# Mutating a nanobody against a stress responsive A/B barrel domain protein

A helical phenylalanine, flanked by an arginine and an asparagine, marked the site studied on the stress responsive A/B barrel domain protein from Eubacteriales. The binder was a nanobody (VHH). All structures and judgments of binding came from prediction, and none was measured.

Target sequence: MVKHIVCYKFKDNSRENLDRATAALLSMRFNVPQVLSVEAGADFVGSARSYDLALAVTLKSREDLEEYQKNEFHCKEVKPVMHELTEKSVSVDFEFDQA

Starting nanobody: QVQLQESGGGLVQAGGSLRLSCAASGSTEYIIQMGWYRQAPGKEREQVAGIFNDRYTKYADSVKGRFTISRDNDTVYLQMNSLKPEDTAVYYCAAYRFIPGRPYRLYEYWGQGTQVTVSS

Co-folded model of the target and the binder:
Amino acid sequence: MVKHIVCYKFKDNSRENLDRATAALLSMRFNVPQVLSVEAGADFVGSARSYDLALAVTLKSREDLEEYQKNEFHCKEVKPVMHELTEKSVSVDFEFDQA
Amino acid sequence: QVQLQESGGGLVQAGGSLRLSCAASGSTEYIIQMGWYRQAPGKEREQVAGIFNDRYTKYADSVKGRFTISRDNDTVYLQMNSLKPEDTAVYYCAAYRFIPGRPYRLYEYWGQGTQVTVSS
């Protein structure tokens, strides 16, 4: 299985903006076939190294990650919201076995 | 708590039409998506149609051009035209509720299902 993790830094991390982004990210569970699970949430620590919002997506394979990246809903309904609201992001993609 | 109540299923001849309705009741604030799924005997449940924020609609390839999803407040509809025997299944309404806060909460709700049978 594959885990796709993204941490986002927001231009304006108001609750309204964080809620809007979180709703868009979580909706991928129901709109992107390759997504086995999706988790998203706002940071509550706020340390010097903290970002504002994290995303974790579980997919079946590296091939499904590629299809996820090209998915129409992801590209047309999710990425534009994240690009509007965020100034930068970092990501990690890793393989794991299901426990 | 959300309850989903489906109606409009039944028996119809091939080429006919049905309109399914699903009313959400209870704590319906923050329903961000509603949709229809179906399950035929011996098959996995599949998404038939979905509507997100009243603007993005999605359809299974097998029903494109024949089925239309719409939403009016907390009621979702599925207009099914040009029905085929292959459309025979139990049709389920689903709703996805996103509650902002810390922590965020995402709830998934399902109806009991309504039988659609298309005879040749």

Residues were numbered sequentially along each chain, without an antibody scheme. In the starting model, that phenylalanine, target Phe30, lay against Tyr96 and Leu106 of the binder's third recognition loop, CDR3. Binder Phe98, Pro100 and Tyr104 covered the helix from target Asp19 to Leu26. CDR1 reached target Asn31, and CDR2 met a second helix at target Phe73 and Glu77. Each variant was made from the best design so far and compared with it.

## 1. Positions 33 and 96

Mutating glutamine 33 to alanine and tyrosine 96 to leucine had an essentially neutral predicted effect, and the starting design was retained. In CDR1, Ala33 gave up the hydrogen bond to target Asn31. Binder Leu96 still met target Phe30 and also reached Ser27, while binder Glu108 gained a salt bridge to target Arg29. Gains and losses may have balanced.

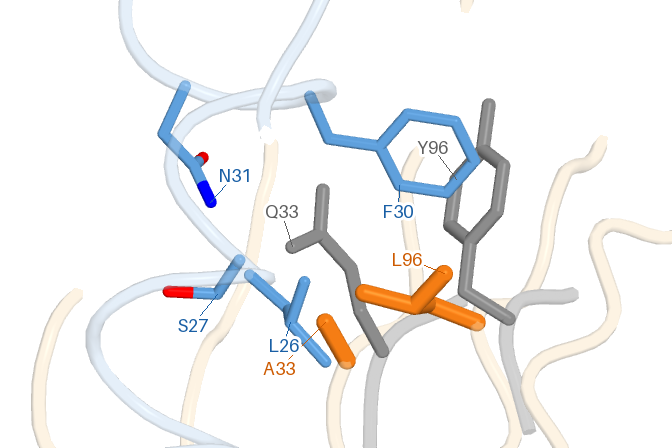
Tyrosine 96 to leucine and glutamine 33 to alanine near target Phe30 and Asn31, with old side chains gray, new ones orange and target residues blue. Throughout, dashed lines are the polar contacts of just the one model drawn; the description keeps to bonds found in a majority of the models.

## 2. Positions 96 and 102

Tyrosine 96 to valine with arginine 102 to aspartate gave a better predicted binder, and both CDR3 mutations were carried forward. Binder Val96 preserved the contact with target Phe30. Binder Arg102 had sat near target Arg15, so relief of charge repulsion was a plausible contribution, although Asp102 found no stable partner and was not tested alone.

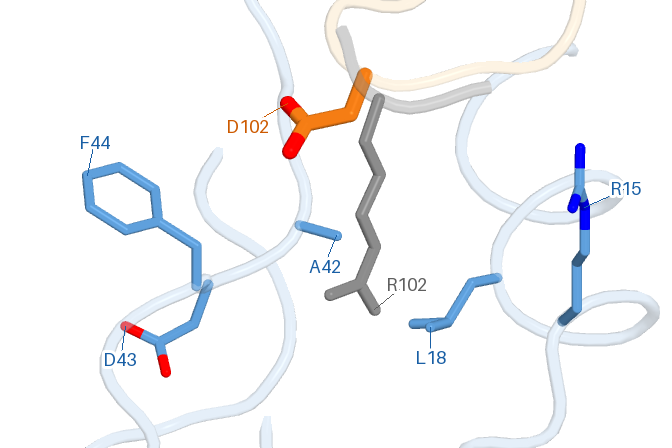
Arginine 102 to aspartate near target Arg15, Ala42 and Phe44.

## 3. Positions 56, 58 and 100

Tyrosine 56 to arginine, lysine 58 to arginine and proline 100 to lysine were predicted to destabilize the complex greatly. In CDR2, Tyr56 had rested against target Glu72, Phe73 and Glu77, and Lys58 had hydrogen-bonded to target Asn31 and the Phe30 backbone. Binder Pro100 had met target Asp19. The variant could not be placed reliably, suggesting that positive charge near acidic residues was no substitute for fit.

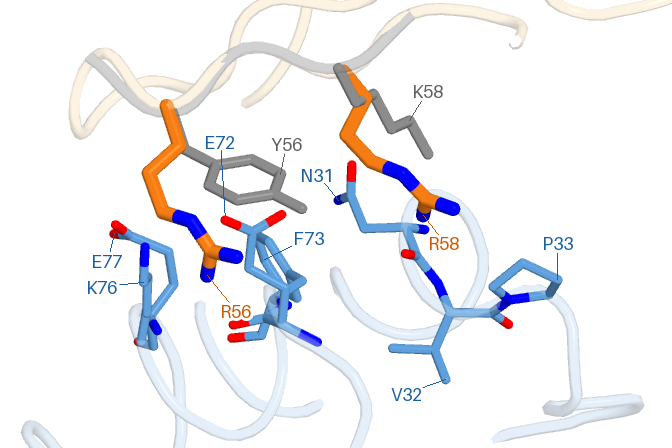
Tyrosine 56 to arginine and lysine 58 to arginine, overlaid on the earlier pose near target Asn31, Phe73 and Glu77.

## 4. Positions 55, 98 and 100

For arginine 55 to glutamate, phenylalanine 98 to isoleucine and proline 100 to leucine, the predicted effect was negative. Arg55 in CDR2 had formed a salt bridge with target Glu77, which a glutamate would tend to repel. The other mutations reshaped side chains that had covered target Asp19, Thr22 and Ala23. With the new binding geometry uncertain, the cause remained unresolved.

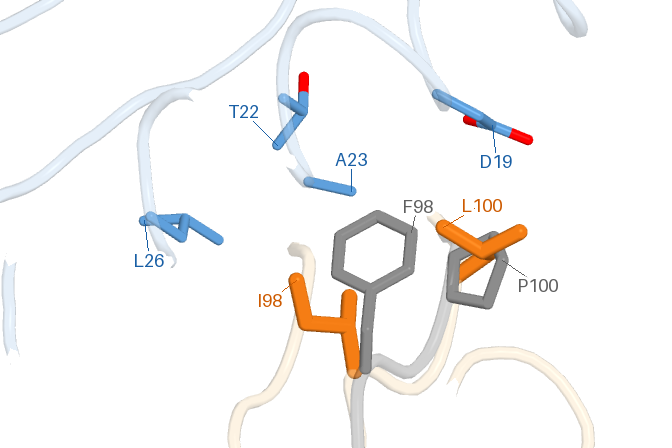
Phenylalanine 98 to isoleucine and proline 100 to leucine near target Asp19, Thr22 and Ala23.

## 5. Positions 98 and 106

With phenylalanine 98 to asparagine and leucine 106 to glutamate, the nanobody was far less likely to bind, by the model. The original CDR3 side chains had covered a largely nonpolar strip including target Ala23, Leu26 and Phe30. No dependable complex emerged, perhaps because burying an amide and a carboxylate there would strip them of water without offering polar partners.

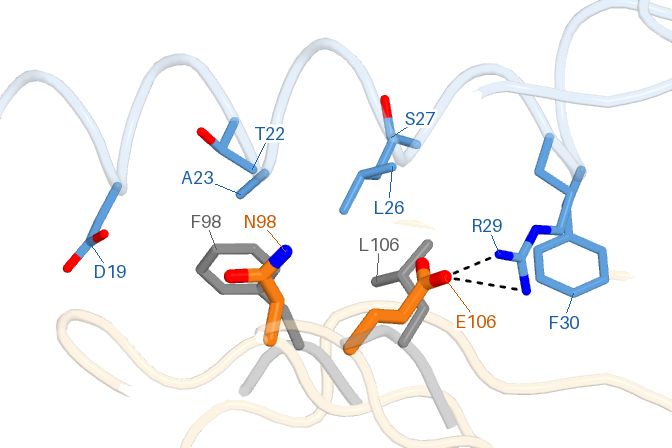
Phenylalanine 98 to asparagine and leucine 106 to glutamate near target Ala23, Leu26 and Phe30.

## 6. Positions 55 and 98

Arginine 55 to glycine with phenylalanine 98 to leucine made a poorer predicted binder. Binder Gly55 lost the salt bridge to target Glu77, which now lay near the like-charged binder Asp54. Binder Leu98 touched target Ala23 but no longer Asp19 or Thr22. Either the charge mismatch or the reduced packing could have contributed in this background.

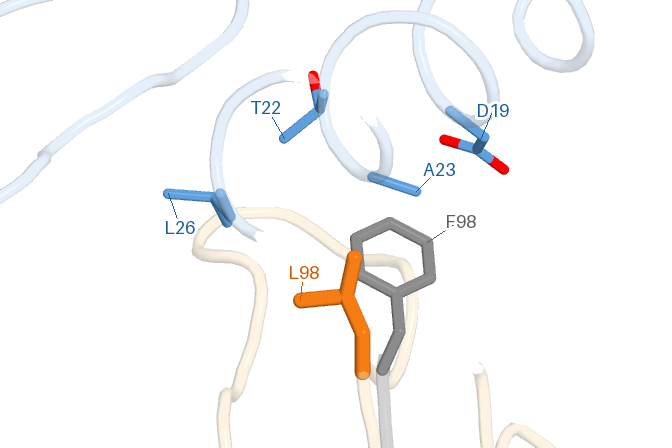
Phenylalanine 98 to leucine near target Asp19, Thr22 and Ala23.

## 7. Positions 33 and 56

The predicted effect of glutamine 33 to asparagine and tyrosine 56 to serine was strongly negative. Both side chains became shorter, and the model found no convincing arrangement. Binder Asn33 may have fallen short of target Asn31, while Ser56 lacked the ring that had lain against target Phe73 and its neighbors.

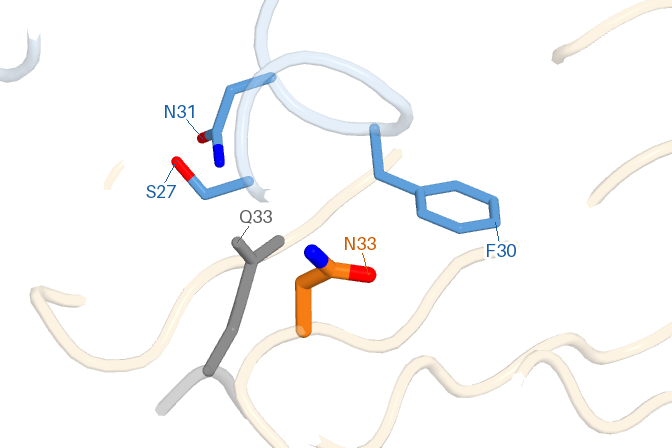
Glutamine 33 to asparagine near target Ser27, Phe30 and Asn31.

## 8. Positions 55, 56 and 98

Arginine 55 to leucine, tyrosine 56 to leucine and phenylalanine 98 to tyrosine produced a much poorer predicted binder. CDR2 lost both the charge paired with target Glu77 and the ring beside target Phe73, while CDR3 acquired a hydroxyl where it had faced target Ala23. The complex was too uncertain to separate these effects.

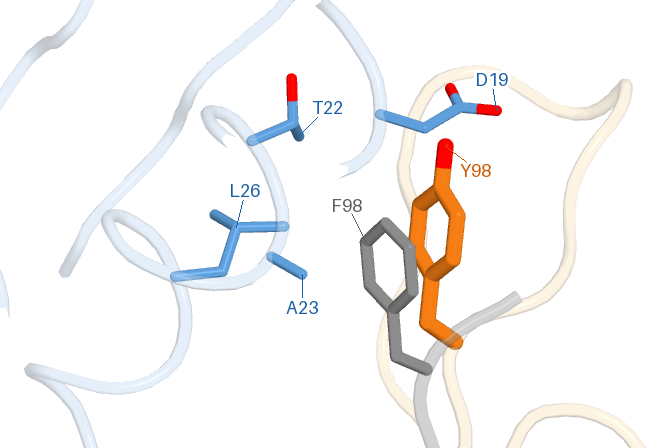
Phenylalanine 98 to tyrosine near target Thr22, Ala23 and Leu26.

## 9. Positions 29, 52 and 103

Glutamate 29 to phenylalanine, phenylalanine 52 to tyrosine and proline 103 to tyrosine were predicted to stabilize the complex, and all were kept. In CDR2, Tyr52 retained the contacts with target Ser27, Phe73 and Glu77. Binder positions 29 and 103 had no consistent partner before or after, so direct contacts did not explain the gain. Replacing proline may have let CDR3 adjust, since its Gly101 backbone now hydrogen-bonded to target Arg15.

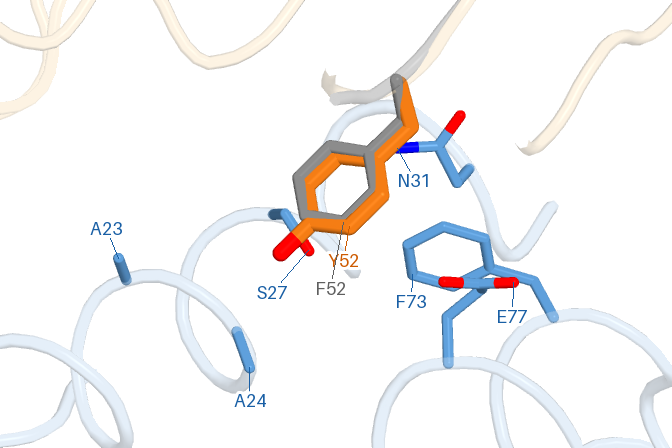
Phenylalanine 52 to tyrosine near target Ser27, Phe73 and Glu77.

## 10. Positions 54, 96 and 98

Aspartate 54 to serine, valine 96 to tyrosine and phenylalanine 98 to leucine had a positive predicted effect, and this variant became the best design so far. The restored binder Tyr96 met target Phe30, Leu98 covered target Thr22, Ala23 and Leu26, and position 54 still made no lasting contact. CDR1 gained packing, through Tyr30 on target Asp19 and Ile32 on target Leu26 and Ser27, although binder Arg55 lost its salt bridge. The contrast with variant 6 suggested that the value of Leu98 depended on its surroundings.

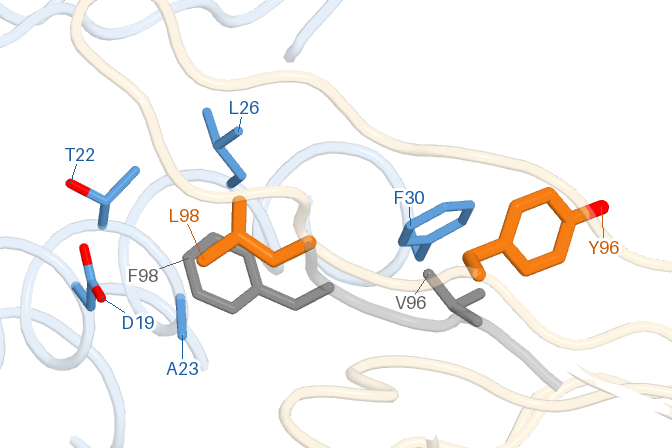
Phenylalanine 98 to leucine and valine 96 to tyrosine near target Ala23, Leu26 and Phe30.

## 11. Positions 30, 32 and 58

Tyrosine 30 to arginine, isoleucine 32 to valine and lysine 58 to asparagine left the nanobody less likely to bind, by the model. Binder Arg30 traded packing along target Asp19, Arg20 and Ala23 for a salt bridge to Glu16. Binder Val32 reached only target Ala23, and binder Leu98 lost its helix contacts, whereas Asn58 still bonded to the target Phe30 backbone. New polar contacts apparently did not repay the lost packing.

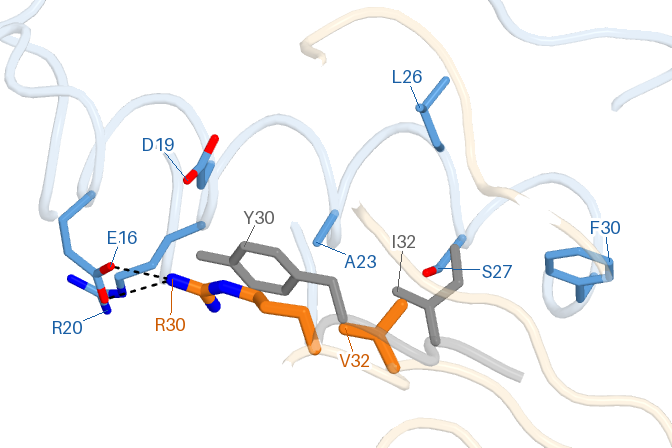
Tyrosine 30 to arginine and isoleucine 32 to valine near target Glu16, Arg20 and Ala23.

## 12. Positions 103, 104 and 106

Tyrosine 103 to phenylalanine, tyrosine 104 to arginine and leucine 106 to tyrosine were predicted to destabilize the complex severely. Binder Tyr104 had hydrogen-bonded to target Arg15, Asp19 and the Ala40 backbone, but Arg104 held no steady partner. Binder residue 103 moved from target Glu39 onto the helix, and Tyr106 remained on target Leu26 and Phe30. CDR1 also lost packing, consistent with a disruptive rearrangement of CDR3.

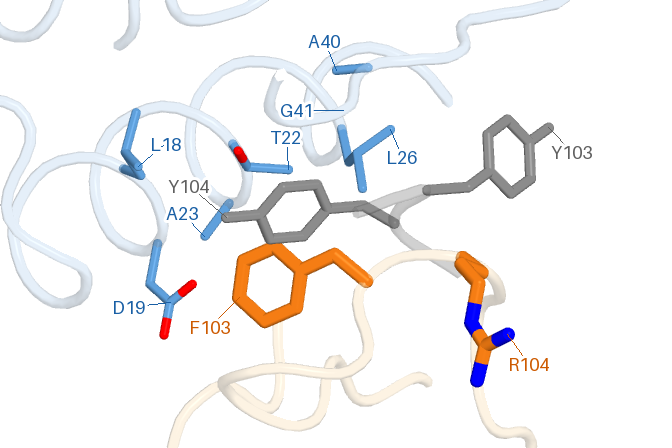
Tyrosine 104 to arginine and tyrosine 103 to phenylalanine near target Asp19, Thr22 and Ala40.

## 13. Positions 56, 96 and 104

Combining tyrosine 56 to glutamate, tyrosine 96 to alanine and tyrosine 104 to phenylalanine gave a far poorer predicted binder. No trustworthy complex was obtained, but each mutation had a plausible cost. Binder Glu56 could repel target Glu77, Ala96 offered little surface to target Phe30, and Phe104 lacked a hydroxyl for the charged patch around target Asp19.

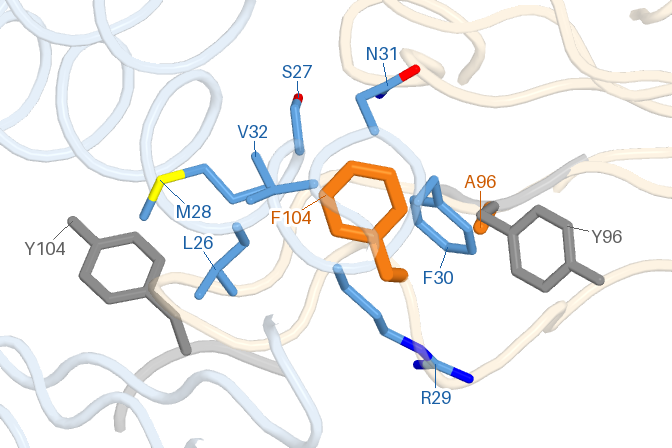
Tyrosine 104 to phenylalanine and tyrosine 96 to alanine, overlaid on the earlier pose with target Leu26, Arg29 and Phe30.

## 14. Positions 30, 52 and 103

For tyrosine 30 to isoleucine, tyrosine 52 to arginine and tyrosine 103 to leucine, the predicted effect was large and negative. Binder Tyr52 had bridged both helices through target Ser27, Asn31, Phe73 and Glu77. Binder Tyr30 had hydrogen-bonded to the target Arg20 backbone, and Tyr103 to target Glu39. Removing a ring from every loop may explain why the model could not settle on an orientation.

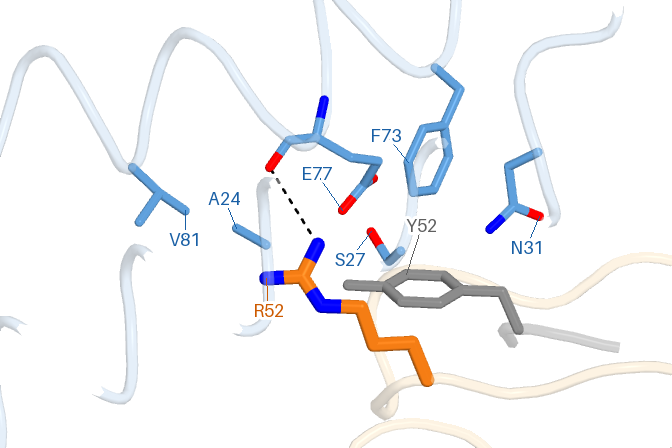
Tyrosine 52 to arginine near target Ser27, Asn31, Phe73 and Glu77.

## 15. Positions 32 and 97

Isoleucine 32 to valine with arginine 97 to lysine left predicted binding about unchanged, and neither was adopted. Binder Val32 kept target Ala23 but lost Leu26, Ser27 and Phe30, while position 97 had no regular partner in either form. New contacts from binder Leu98 to target Asp19 and from binder Tyr104 to target Leu53 may have compensated. Valine alone therefore seemed unlikely to explain variant 11.

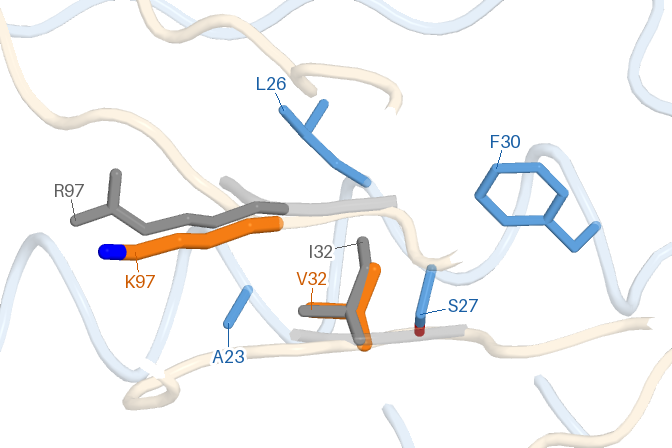
Isoleucine 32 to valine and arginine 97 to lysine with target Ala23, Leu26, Ser27 and Phe30.

## 16. Positions 55, 104 and 106

Arginine 55 to phenylalanine, tyrosine 104 to phenylalanine and leucine 106 to threonine made binding much less likely, by the model. Binder Arg55 had only grazed target Glu77, so the likelier costs were the missing hydroxyl at position 104 and a smaller, more polar residue facing target Leu26 and Phe30. The variant's own contacts could not be assigned with confidence.

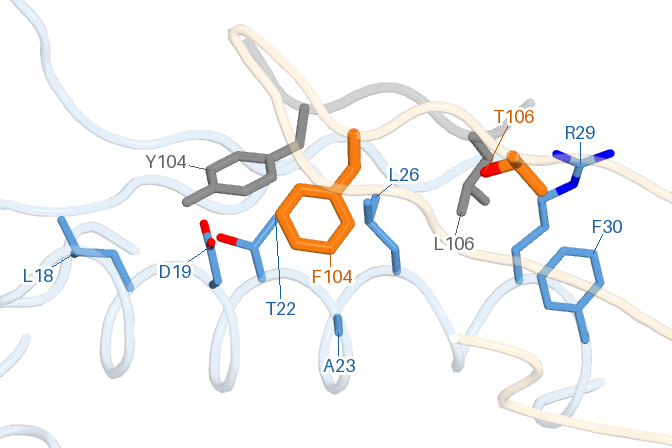
Tyrosine 104 to phenylalanine and leucine 106 to threonine near target Asp19, Leu26 and Phe30.

## 17. Positions 52 and 96

Tyrosine 52 to histidine and tyrosine 96 to threonine were predicted to destabilize the complex sharply. The smaller polar replacements may have poorly covered target Phe73 and Phe30, respectively, and no well-defined complex resulted. Because the similarly sized valine had been tolerated at binder position 96, size alone was an unlikely explanation there.

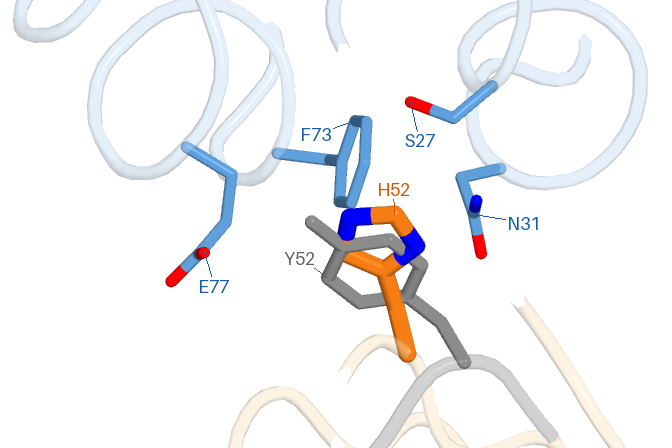
Tyrosine 52 to histidine near target Ser27, Asn31, Phe73 and Glu77.

## The final design and the target's preferences

Variant 10 was the best overall, a far better predicted binder than the start, with a confidently modelled interface. It carried glutamate 29 to phenylalanine, phenylalanine 52 to tyrosine, aspartate 54 to serine, phenylalanine 98 to leucine, arginine 102 to aspartate and proline 103 to tyrosine.

Final nanobody: QVQLQESGGGLVQAGGSLRLSCAASGSTFYIIQMGWYRQAPGKEREQVAGIYNSRYTKYADSVKGRFTISRDNDTVYLQMNSLKPEDTAVYYCAAYRLIPGDYYRLYEYWGQGTQVTVSS

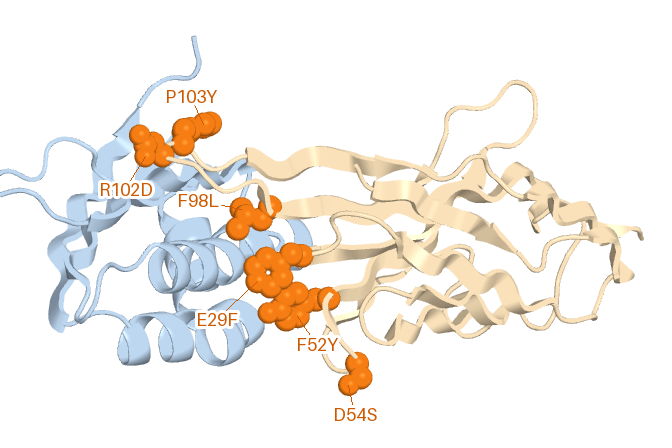
The final complex, with the target pale blue, the binder pale orange and side chains differing from the start as orange spheres.

Because mutations always came in groups, preferences at single positions remained inferences. The predictions favored nonpolar coverage of target Ala23, Leu26 and Phe30, supplied by binder Tyr30, Ile32, Tyr96, Leu98 and Leu106. There was some latitude, with valine tolerated at 32, valine or leucine at 96, and phenylalanine at 98. They also favored large aromatic rings at binder positions 52 and 56 against target Phe73 and Glu77, with long polar side chains at 33 and 58 to reach target Asn31 and the Phe30 backbone.

At the charged end of the site, the favored design used binder Tyr104 to hydrogen-bond with target Arg15 and Asp19, Asp102 to pair with target Arg15, and Tyr103 to engage target Glu39. Its CDR3 backbone also bonded to the target strand at Ala40 and Ala42. The predictions disfavored combinations that replaced binder Tyr56 or Tyr104, put arginine or histidine at 52, or set small polar or charged side chains against the nonpolar face of the helix.